The antibody Fv covered a patch of a thioredoxin family protein from Leptospira meyeri, a surface of loops and neighboring helices that mixed exposed aromatic side chains with charged and polar ones. Every effect on binding reported here, like every structure, came from computation rather than experiment.

Target sequence: MGIAKDSNRKLIVVFGADWCPDCRALDGIFREPELKALLKENFILFKVDVGRFDKNLSLNEKLGDPIHNGIPALVVIEPTGKILTSTKGGEFSNASKMTKEQVLEYLYRL

Starting design: VH: QVQLVQSGAEVKKPGSSVKVSCKASGGTFSDFDYSWVRQAPGQGLEWMGGIILIKDTTNYAQKFQGRVTITADESTSTAYMELSSLRSEDTAVYYCARSDEDNYYPFLAAIWGQGTMVTVSS VL: DIQMTQSPSTLSASVGDRVTITCRASQSTYGLLAWYQQKPGKAPKLLIYKISNLQSGVPSRFSGSGSGTEFTLTISSLQPDDFATYYCQQYGVIPYTFGGGTKVEIK

The two are predicted to dock like this:
Amino acid sequence: MGIAKDSNRKLIVVFGADWCPDCRALDGIFREPELKALLKENFILFKVDVGRFDKNLSLNEKLGDPIHNGIPALVVIEPTGKILTSTKGGEFSNASKMTKEQVLEYLYRL
Amino acid sequence: QVQLVQSGAEVKKPGSSVKVSCKASGGTFSDFDYSWVRQAPGQGLEWMGGIILIKDTTNYAQKFQGRVTITADESTSTAYMELSSLRSEDTAVYYCARSDEDNYYPFLAAIWGQGTMVTVSS
Amino acid sequence: DIQMTQSPSTLSASVGDRVTITCRASQSTYGLLAWYQQKPGKAPKLLIYKISNLQSGVPSRFSGSGSGTEFTLTISSLQPDDFATYYCQQYGVIPYTFGGGTKVEIK
Repeated sequence: MGIAKDSNRKLIVVFGADWCPDCRALDGIFREPELKALLKENFILFKVDVGRFDKNLSLNEKLGDPIHNGIPALVVIEPTGKILTSTKGGEFSNASKMTKEQVLEYLYRL
Repeated sequence: QVQLVQSGAEVKKPGSSVKVSCKASGGTFSDFDYSWVRQAPGQGLEWMGGIILIKDTTNYAQKFQGRVTITADESTSTAYMELSSLRSEDTAVYYCARSDEDNYYPFLAAIWGQGTMVTVSS
Repeated sequence: DIQMTQSPSTLSASVGDRVTITCRASQSTYGLLAWYQQKPGKAPKLLIYKISNLQSGVPSRFSGSGSGTEFTLTISSLQPDDFATYYCQQYGVIPYTFGGGTKVEIK
């Protein structure tokens, strides 16, 4: 939160877990050169470990239960602290089946 | 492909214990989770608990807490479930199951053993 | 514990019919919902994981859908091999509870 305000960049909060294949797939896409550059330039990325759905659940609830339909889940927060969007509908829950282009398109609209 | 082979059928008296084995063959034993699921005659499936071998952690359904112990022996590629203080209601087929090789999800039962009938009678 | 209510308990159908089985959870499963097929005297077989993902080797006539707490297994054109009992299971919150089962019988 404080870091995003200082840089005037939007905060992306990513809820996930180490065991999660779709979470690893999304991480892999985020590390591709084009996405890595876009993310570094425009966003602050913050990962939240939910473990086996037994960790950081209070933060999940505070941010509107983004993990309701699965992980990974993203919440985008404006520098003001307002929630811009949430993937509560499970939009990224099958990230292993998503293309780099689909993820770029999502980030571009933010 | 991996197979889970369970120990043979057992007949037990009330108050005793049973230990069912589940041997994995055809794959790496330690990379997977193993679960135990039982089914009473003519009834549905009931999840009892499981073990995450990589983290050496166990999880039990509250109903069985204190009566069930799930262990593993990596040297023999064998998981075990021991149920104590047996009652007639514990008469069931006991299945072991393993997590998925290609898509890991905690305790998702992708591969199943053949089942072990445990009969509790006086 | 999450209660898994499965309906119907028994379903009579003919080869070629479209079959729909429903499963309702008492709270969110965080998208971790599976479907299994079981034939008499046999271990269950995983059909669908994470609501809608088809397990390898399972025919494409099987599909899963749903979100939140309501889920559906569909067999688009029932085959002779599909007469069995079907179970849903949530595996998001311990204990990983199963539905009561749906027996699909020959009409």

Residues were numbered sequentially along each chain, not by an antibody convention. Antibody residues are marked heavy or light, and all others belong to the target.

## Step 1: light G92D

Light G92, in CDR-L3, only grazed target R52 and F53. When G92D was modeled, the complex was greatly destabilized, and the mutation was dropped. No reliable binding geometry emerged, possibly because there was little room for a side chain beside F53.

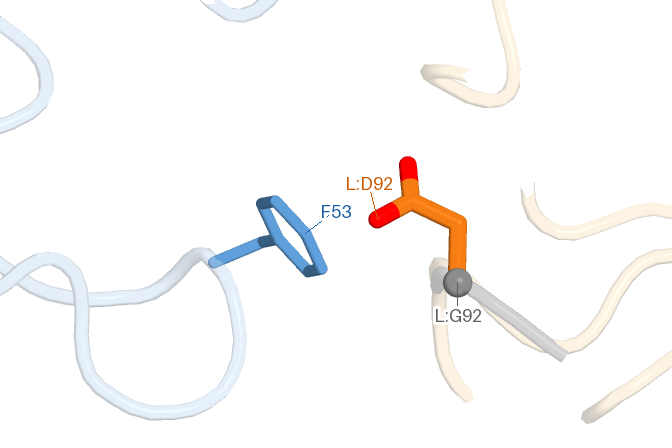
Light G92D near target F53, with the variant laid onto the earlier design's pose (old side chain gray, new one orange, target residues blue). Each close-up shows one of several predicted models, with close polar atoms joined by dashes; some don't hold up in repeat predictions, and the text doesn't count them.

## Step 2: light K50Y

Light K50, in CDR-L2, formed a salt bridge with target D22 and hydrogen bonds to N94 and the S93 backbone. The K50Y variant seemed, by prediction, to bind far less strongly than the starting design. Its placement was uncertain, but an uncharged tyrosine could not have kept the salt bridge.

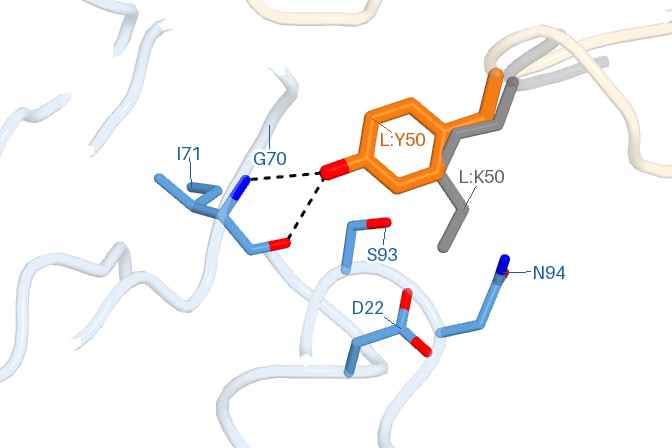
Light K50Y with target D22, G70, I71, S93 and N94.

## Step 3: heavy Y104T and light Y30M

Heavy Y104 (CDR-H3) lay against target W19 and hydrogen-bonded to R52, while light Y30 (CDR-L1) rested on F53 and I67. With Y104T and Y30M together, the predicted binding outlook was strongly negative. No dependable model resulted. Removing two rings probably cost hydrophobic packing, although the effects could not be separated.

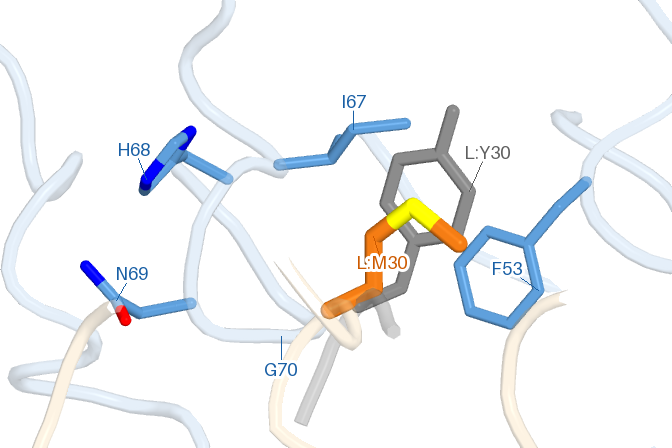
Light Y30M with target F53 and I67 through G70.

## Step 4: heavy I52R

Heavy I52, in CDR-H2, packed against target R52. Engineered into the starting design, I52R roughly preserved predicted binding and was not kept. The new arginine put a positive charge near target R52. Meanwhile, heavy K55 lost its own like-charge contact with that residue and light Y96 gained a hydrogen bond to it, which may have offset the repulsion.

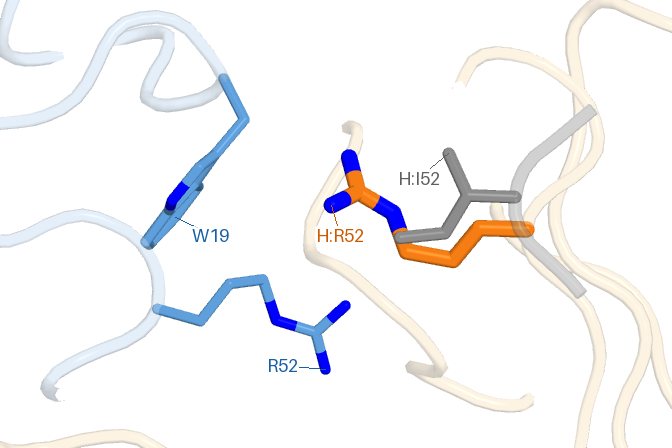
Heavy I52R with target W19 and R52.

## Step 5: light S28Y

Light S28, in CDR-L1, hydrogen-bonded to the backbone of target H68. The S28Y variant was predicted to be a worse binder than the starting design. It could not be positioned with confidence; a rigid ring may have fitted poorly at this polar site.

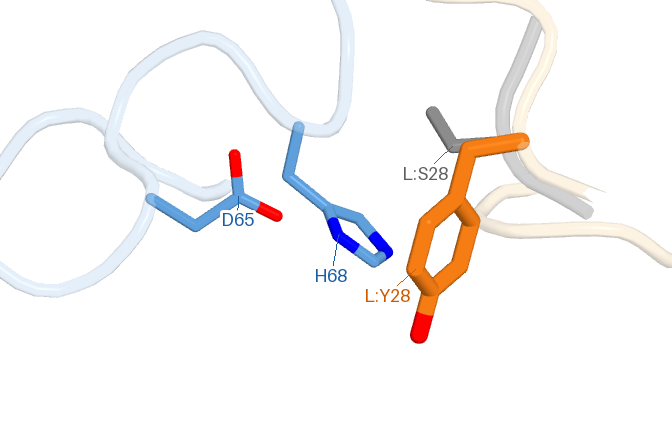
Light S28Y with target D65 and H68.

## Step 6: light K50S

Light K50, which linked target D22, S93 and N94, was changed to serine. For K50S, computed binding was much lower, and no trustworthy arrangement was found. Since a small and a large neutral residue had both fared badly, lysine's charge and reach probably mattered.

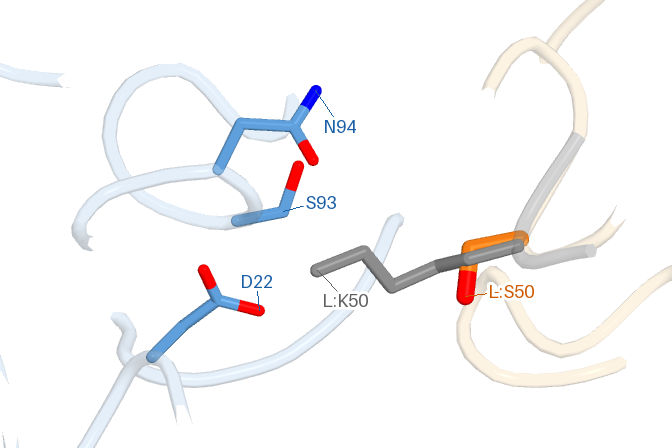
Light K50S with target D22, S93 and N94.

## Step 7: heavy I52D

Heavy I52 offered target R52 only nonpolar contact. When I52D was modeled, the complex was stabilized, and this variant became the best design so far. The aspartate formed a salt bridge with target R52, an attraction that neither isoleucine nor arginine could supply and the likely source of the gain.

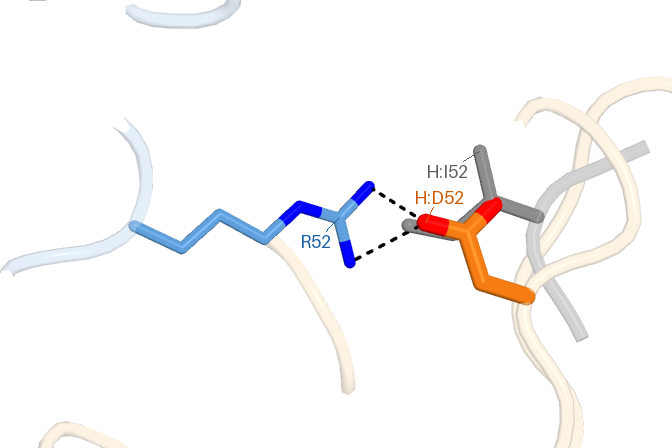
Heavy I52D with target R52.

## Step 8: heavy P106I

Heavy P106, in CDR-H3, sat against target W19 and R52. In the prediction, the P106I variant appeared to bind about as strongly as the best design so far, and it was not adopted. Isoleucine kept both contacts, suggesting that another modest nonpolar residue could serve. Heavy D52 gained packing against target R52, while heavy Y104 lost its hydrogen bond there.

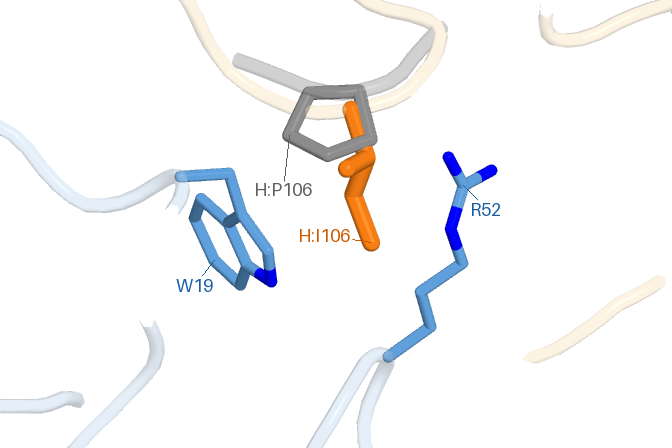
Heavy P106I with target W19 and R52.

## Step 9: heavy P106Q

The same proline, touching target W19 and R52, was replaced by glutamine. The computed outlook for P106Q was negative. Glutamine packed against target R52 and hydrogen-bonded to it through both side chain and backbone, and light Y91 and Y96 also gained bonds to it. However, position 106 left W19, heavy Y104 lost both its contacts, and the heavy D52 salt bridge broke. The new bonds apparently did not repay those losses.

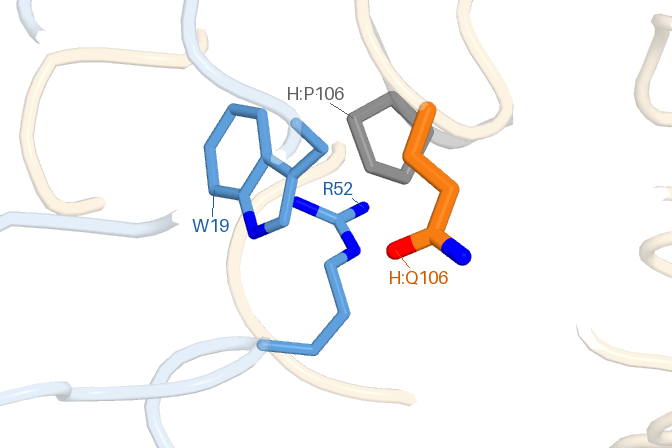
Heavy P106Q with target W19 and R52.

## Step 10: light Y30I

Light Y30 leaned on target F53 and I67. Introduced into the best design so far, Y30I sharply loosened predicted binding. The complex could not be modeled reliably. Hydrophobicity alone seemed insufficient here, perhaps because a broad ring was needed to span both residues.

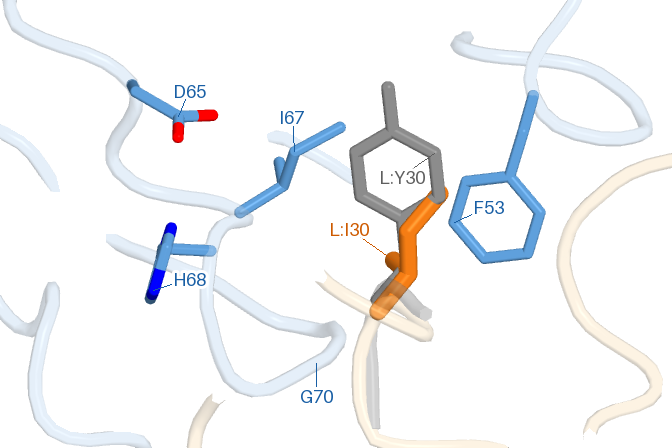
Light Y30I with target F53, D65, I67, H68 and G70.

## Step 11: heavy P106F and light G31S

Heavy P106 contacted target W19 and R52, and light G31 (CDR-L1) just brushed H68, N69 and G70. The variant carrying P106F and G31S was a worse predicted binder than the best design so far. Phenylalanine kept the proline's contacts and added target F53, while serine packed against N69 and hydrogen-bonded to its backbone. These added contacts did not explain the decline, and neither mutation could be singled out.

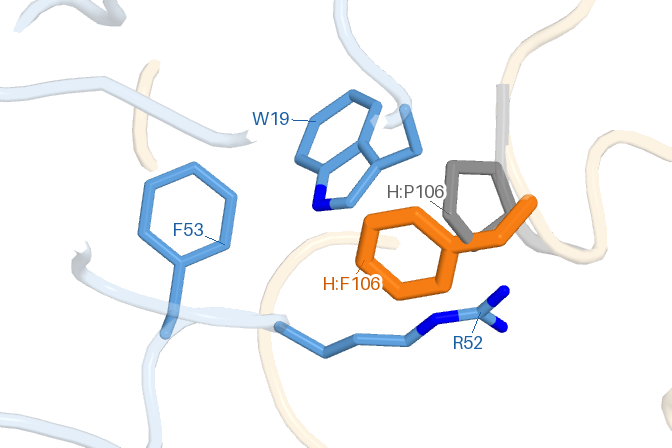
Heavy P106F with target W19, R52 and F53.

## Step 12: heavy F32Y

Heavy F32, in CDR-H1, had no persistent contact with the target. For F32Y, predicted binding was steady, and phenylalanine was retained. Tyrosine made no lasting contact either, so its hydroxyl presumably found no partner on the target.

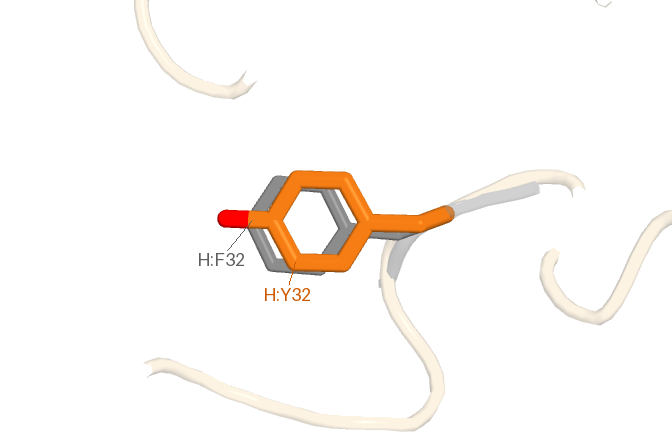
Heavy F32Y, with no target residue near enough to be drawn.

## Step 13: light S28R and S52D

Light S28 bonded to the target H68 backbone, and light S52 (CDR-L2) scarcely reached N94. When S28R and S52D were modeled together, the complex was stabilized, and both were carried forward. Light R28 formed salt bridges with target E61 and D65 and packed against H68. Light D52 hydrogen-bonded to N94, and light Y30 gained a backbone-to-backbone bond with H68. Unlike the earlier tyrosine, arginine complemented the nearby acids, although its share of the gain was not isolated.

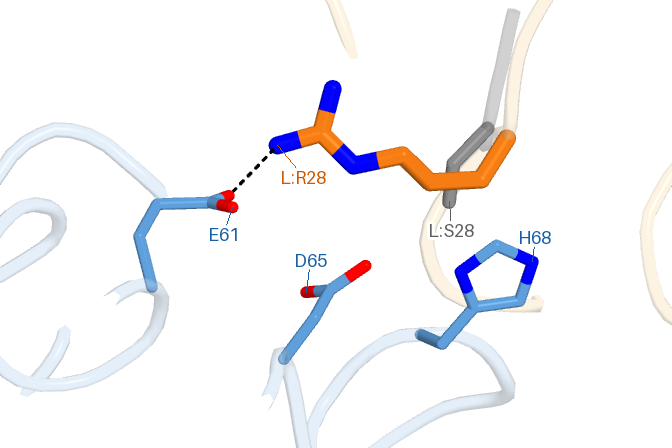
Light S28R with target E61, D65 and H68.

## Step 14: heavy K55S and light D52S

Heavy K55 (CDR-H2) lay near the like-charged target R52, and light D52 hydrogen-bonded to N94. With K55S and the reversion D52S, modeled binding appeared weaker than for the best design so far, so both were discarded. Heavy S55 made no stable contact, and light S52 hardly met N94. Any relief of repulsion seemed outweighed by losing the N94 bond, the lysine's possible attraction to target D54, or both.

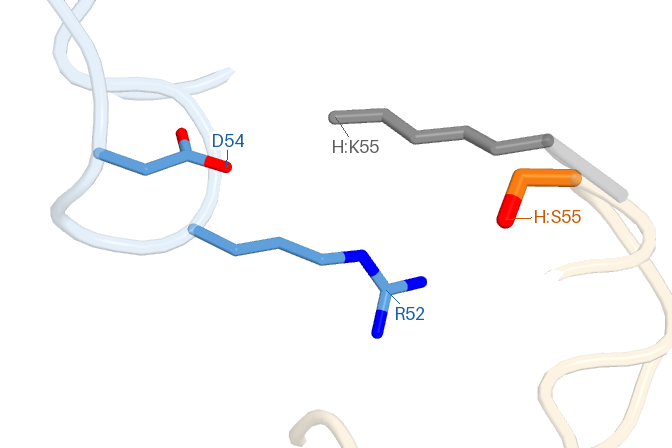
Heavy K55S with target R52 and D54.

## Step 15: light L32Q

Light L32, in CDR-L1, packed against target F53. The predicted outlook for L32Q was positive, and the variant became the best design so far. Glutamine still lay against F53, while a salt bridge from heavy D33 to target R52 and a hydrogen bond from heavy Y105 to D22 disappeared. The contacts did not account for the improvement.

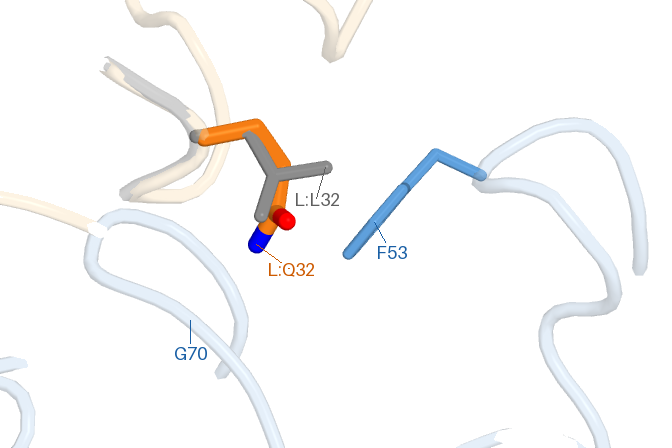
Light L32Q with target F53 and G70.

## Step 16: light G92H

Light G92 lay at the fringe of target R52 and F53. Built into the best design so far, G92H greatly loosened computed binding. Histidine only skimmed F53, and contacts shifted elsewhere. Light K50 traded its bond to N94 for one to the I71 backbone, light R28 left H68, and heavy K55 stopped packing against target R52. Heavy Y105 regained D22, and light I51 met N69. As with aspartate, a side chain here may have disturbed the overall fit.

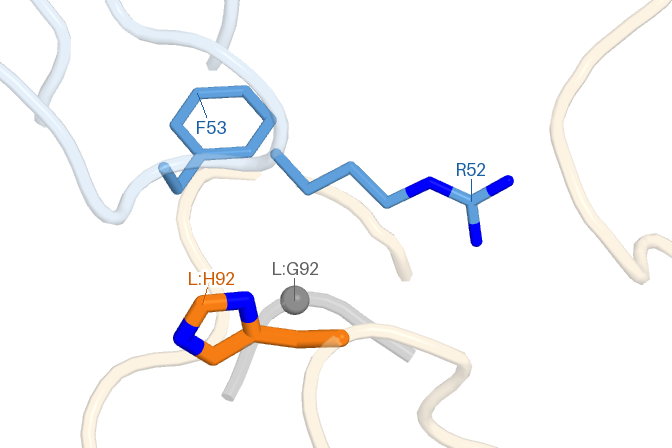
Light G92H with target R52 and F53.

## Step 17: light G31L

Light G31 made only glancing contact with target H68, N69 and G70. The G31L variant was predicted to be a far worse binder than the best design so far. Leucine packed against N69, and the heavy D33 salt bridge returned. However, light Y30 lost a backbone bond with G70, light D52 lost its bond to N94, and heavy K55 no longer packed against target R52. The added bulk probably pushed CDR-L1 away from the target loop.

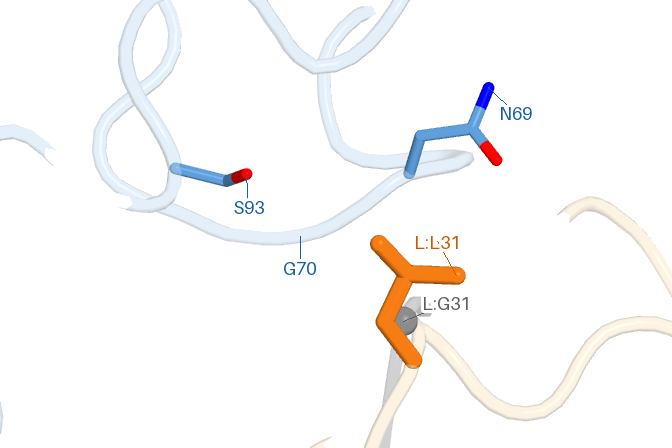
Light G31L with target N69, G70 and S93.

## Final design and preferences of the target

The best design overall came from step 15 and carried heavy I52D and light S28R, L32Q and S52D. It was predicted to bind far better than the starting design, with a confidently modeled interface.

Final design: VH: QVQLVQSGAEVKKPGSSVKVSCKASGGTFSDFDYSWVRQAPGQGLEWMGGIDLIKDTTNYAQKFQGRVTITADESTSTAYMELSSLRSEDTAVYYCARSDEDNYYPFLAAIWGQGTMVTVSS VL: DIQMTQSPSTLSASVGDRVTITCRASQRTYGQLAWYQQKPGKAPKLLIYKIDNLQSGVPSRFSGSGSGTEFTLTISSLQPDDFATYYCQQYGVIPYTFGGGTKVEIK

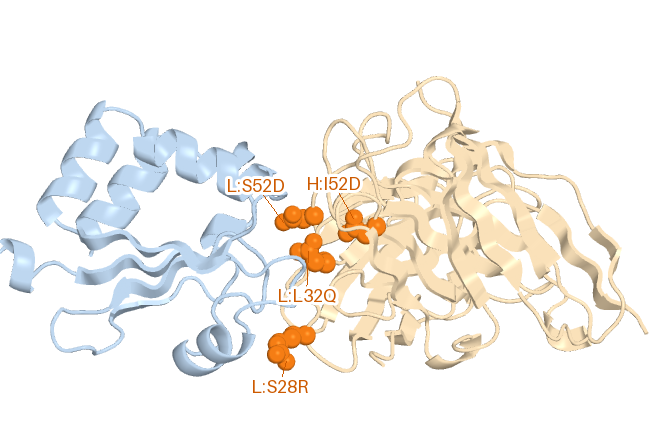
The final complex, with the target pale blue, the binder pale orange and side chains differing from the start as orange spheres.

The predictions favored complementary charges: aspartate at heavy 52 facing target R52, and lysine at light 50 facing D22 while bonding to S93 and N94. Arginine at light 28, facing E61 and D65, and aspartate at light 52, facing N94, were favored as a pair. Heavy K55 bridged to target D54 in the final model, and light N53 bonded to N94 and K97.

The target's hydrophobic residues were covered by rings, with heavy Y104 and Y105 on W19 and light Y30 on F53 and I67. Heavy 106 suited a modest nonpolar residue, proline or isoleucine, while light 32 did better with glutamine than leucine. The predictions argued against replacing the glycines at light 31 and 92, removing the charge at light 50 or the ring at light 30, placing tyrosine at light 28, or trading packing and a salt bridge for extra hydrogen bonds.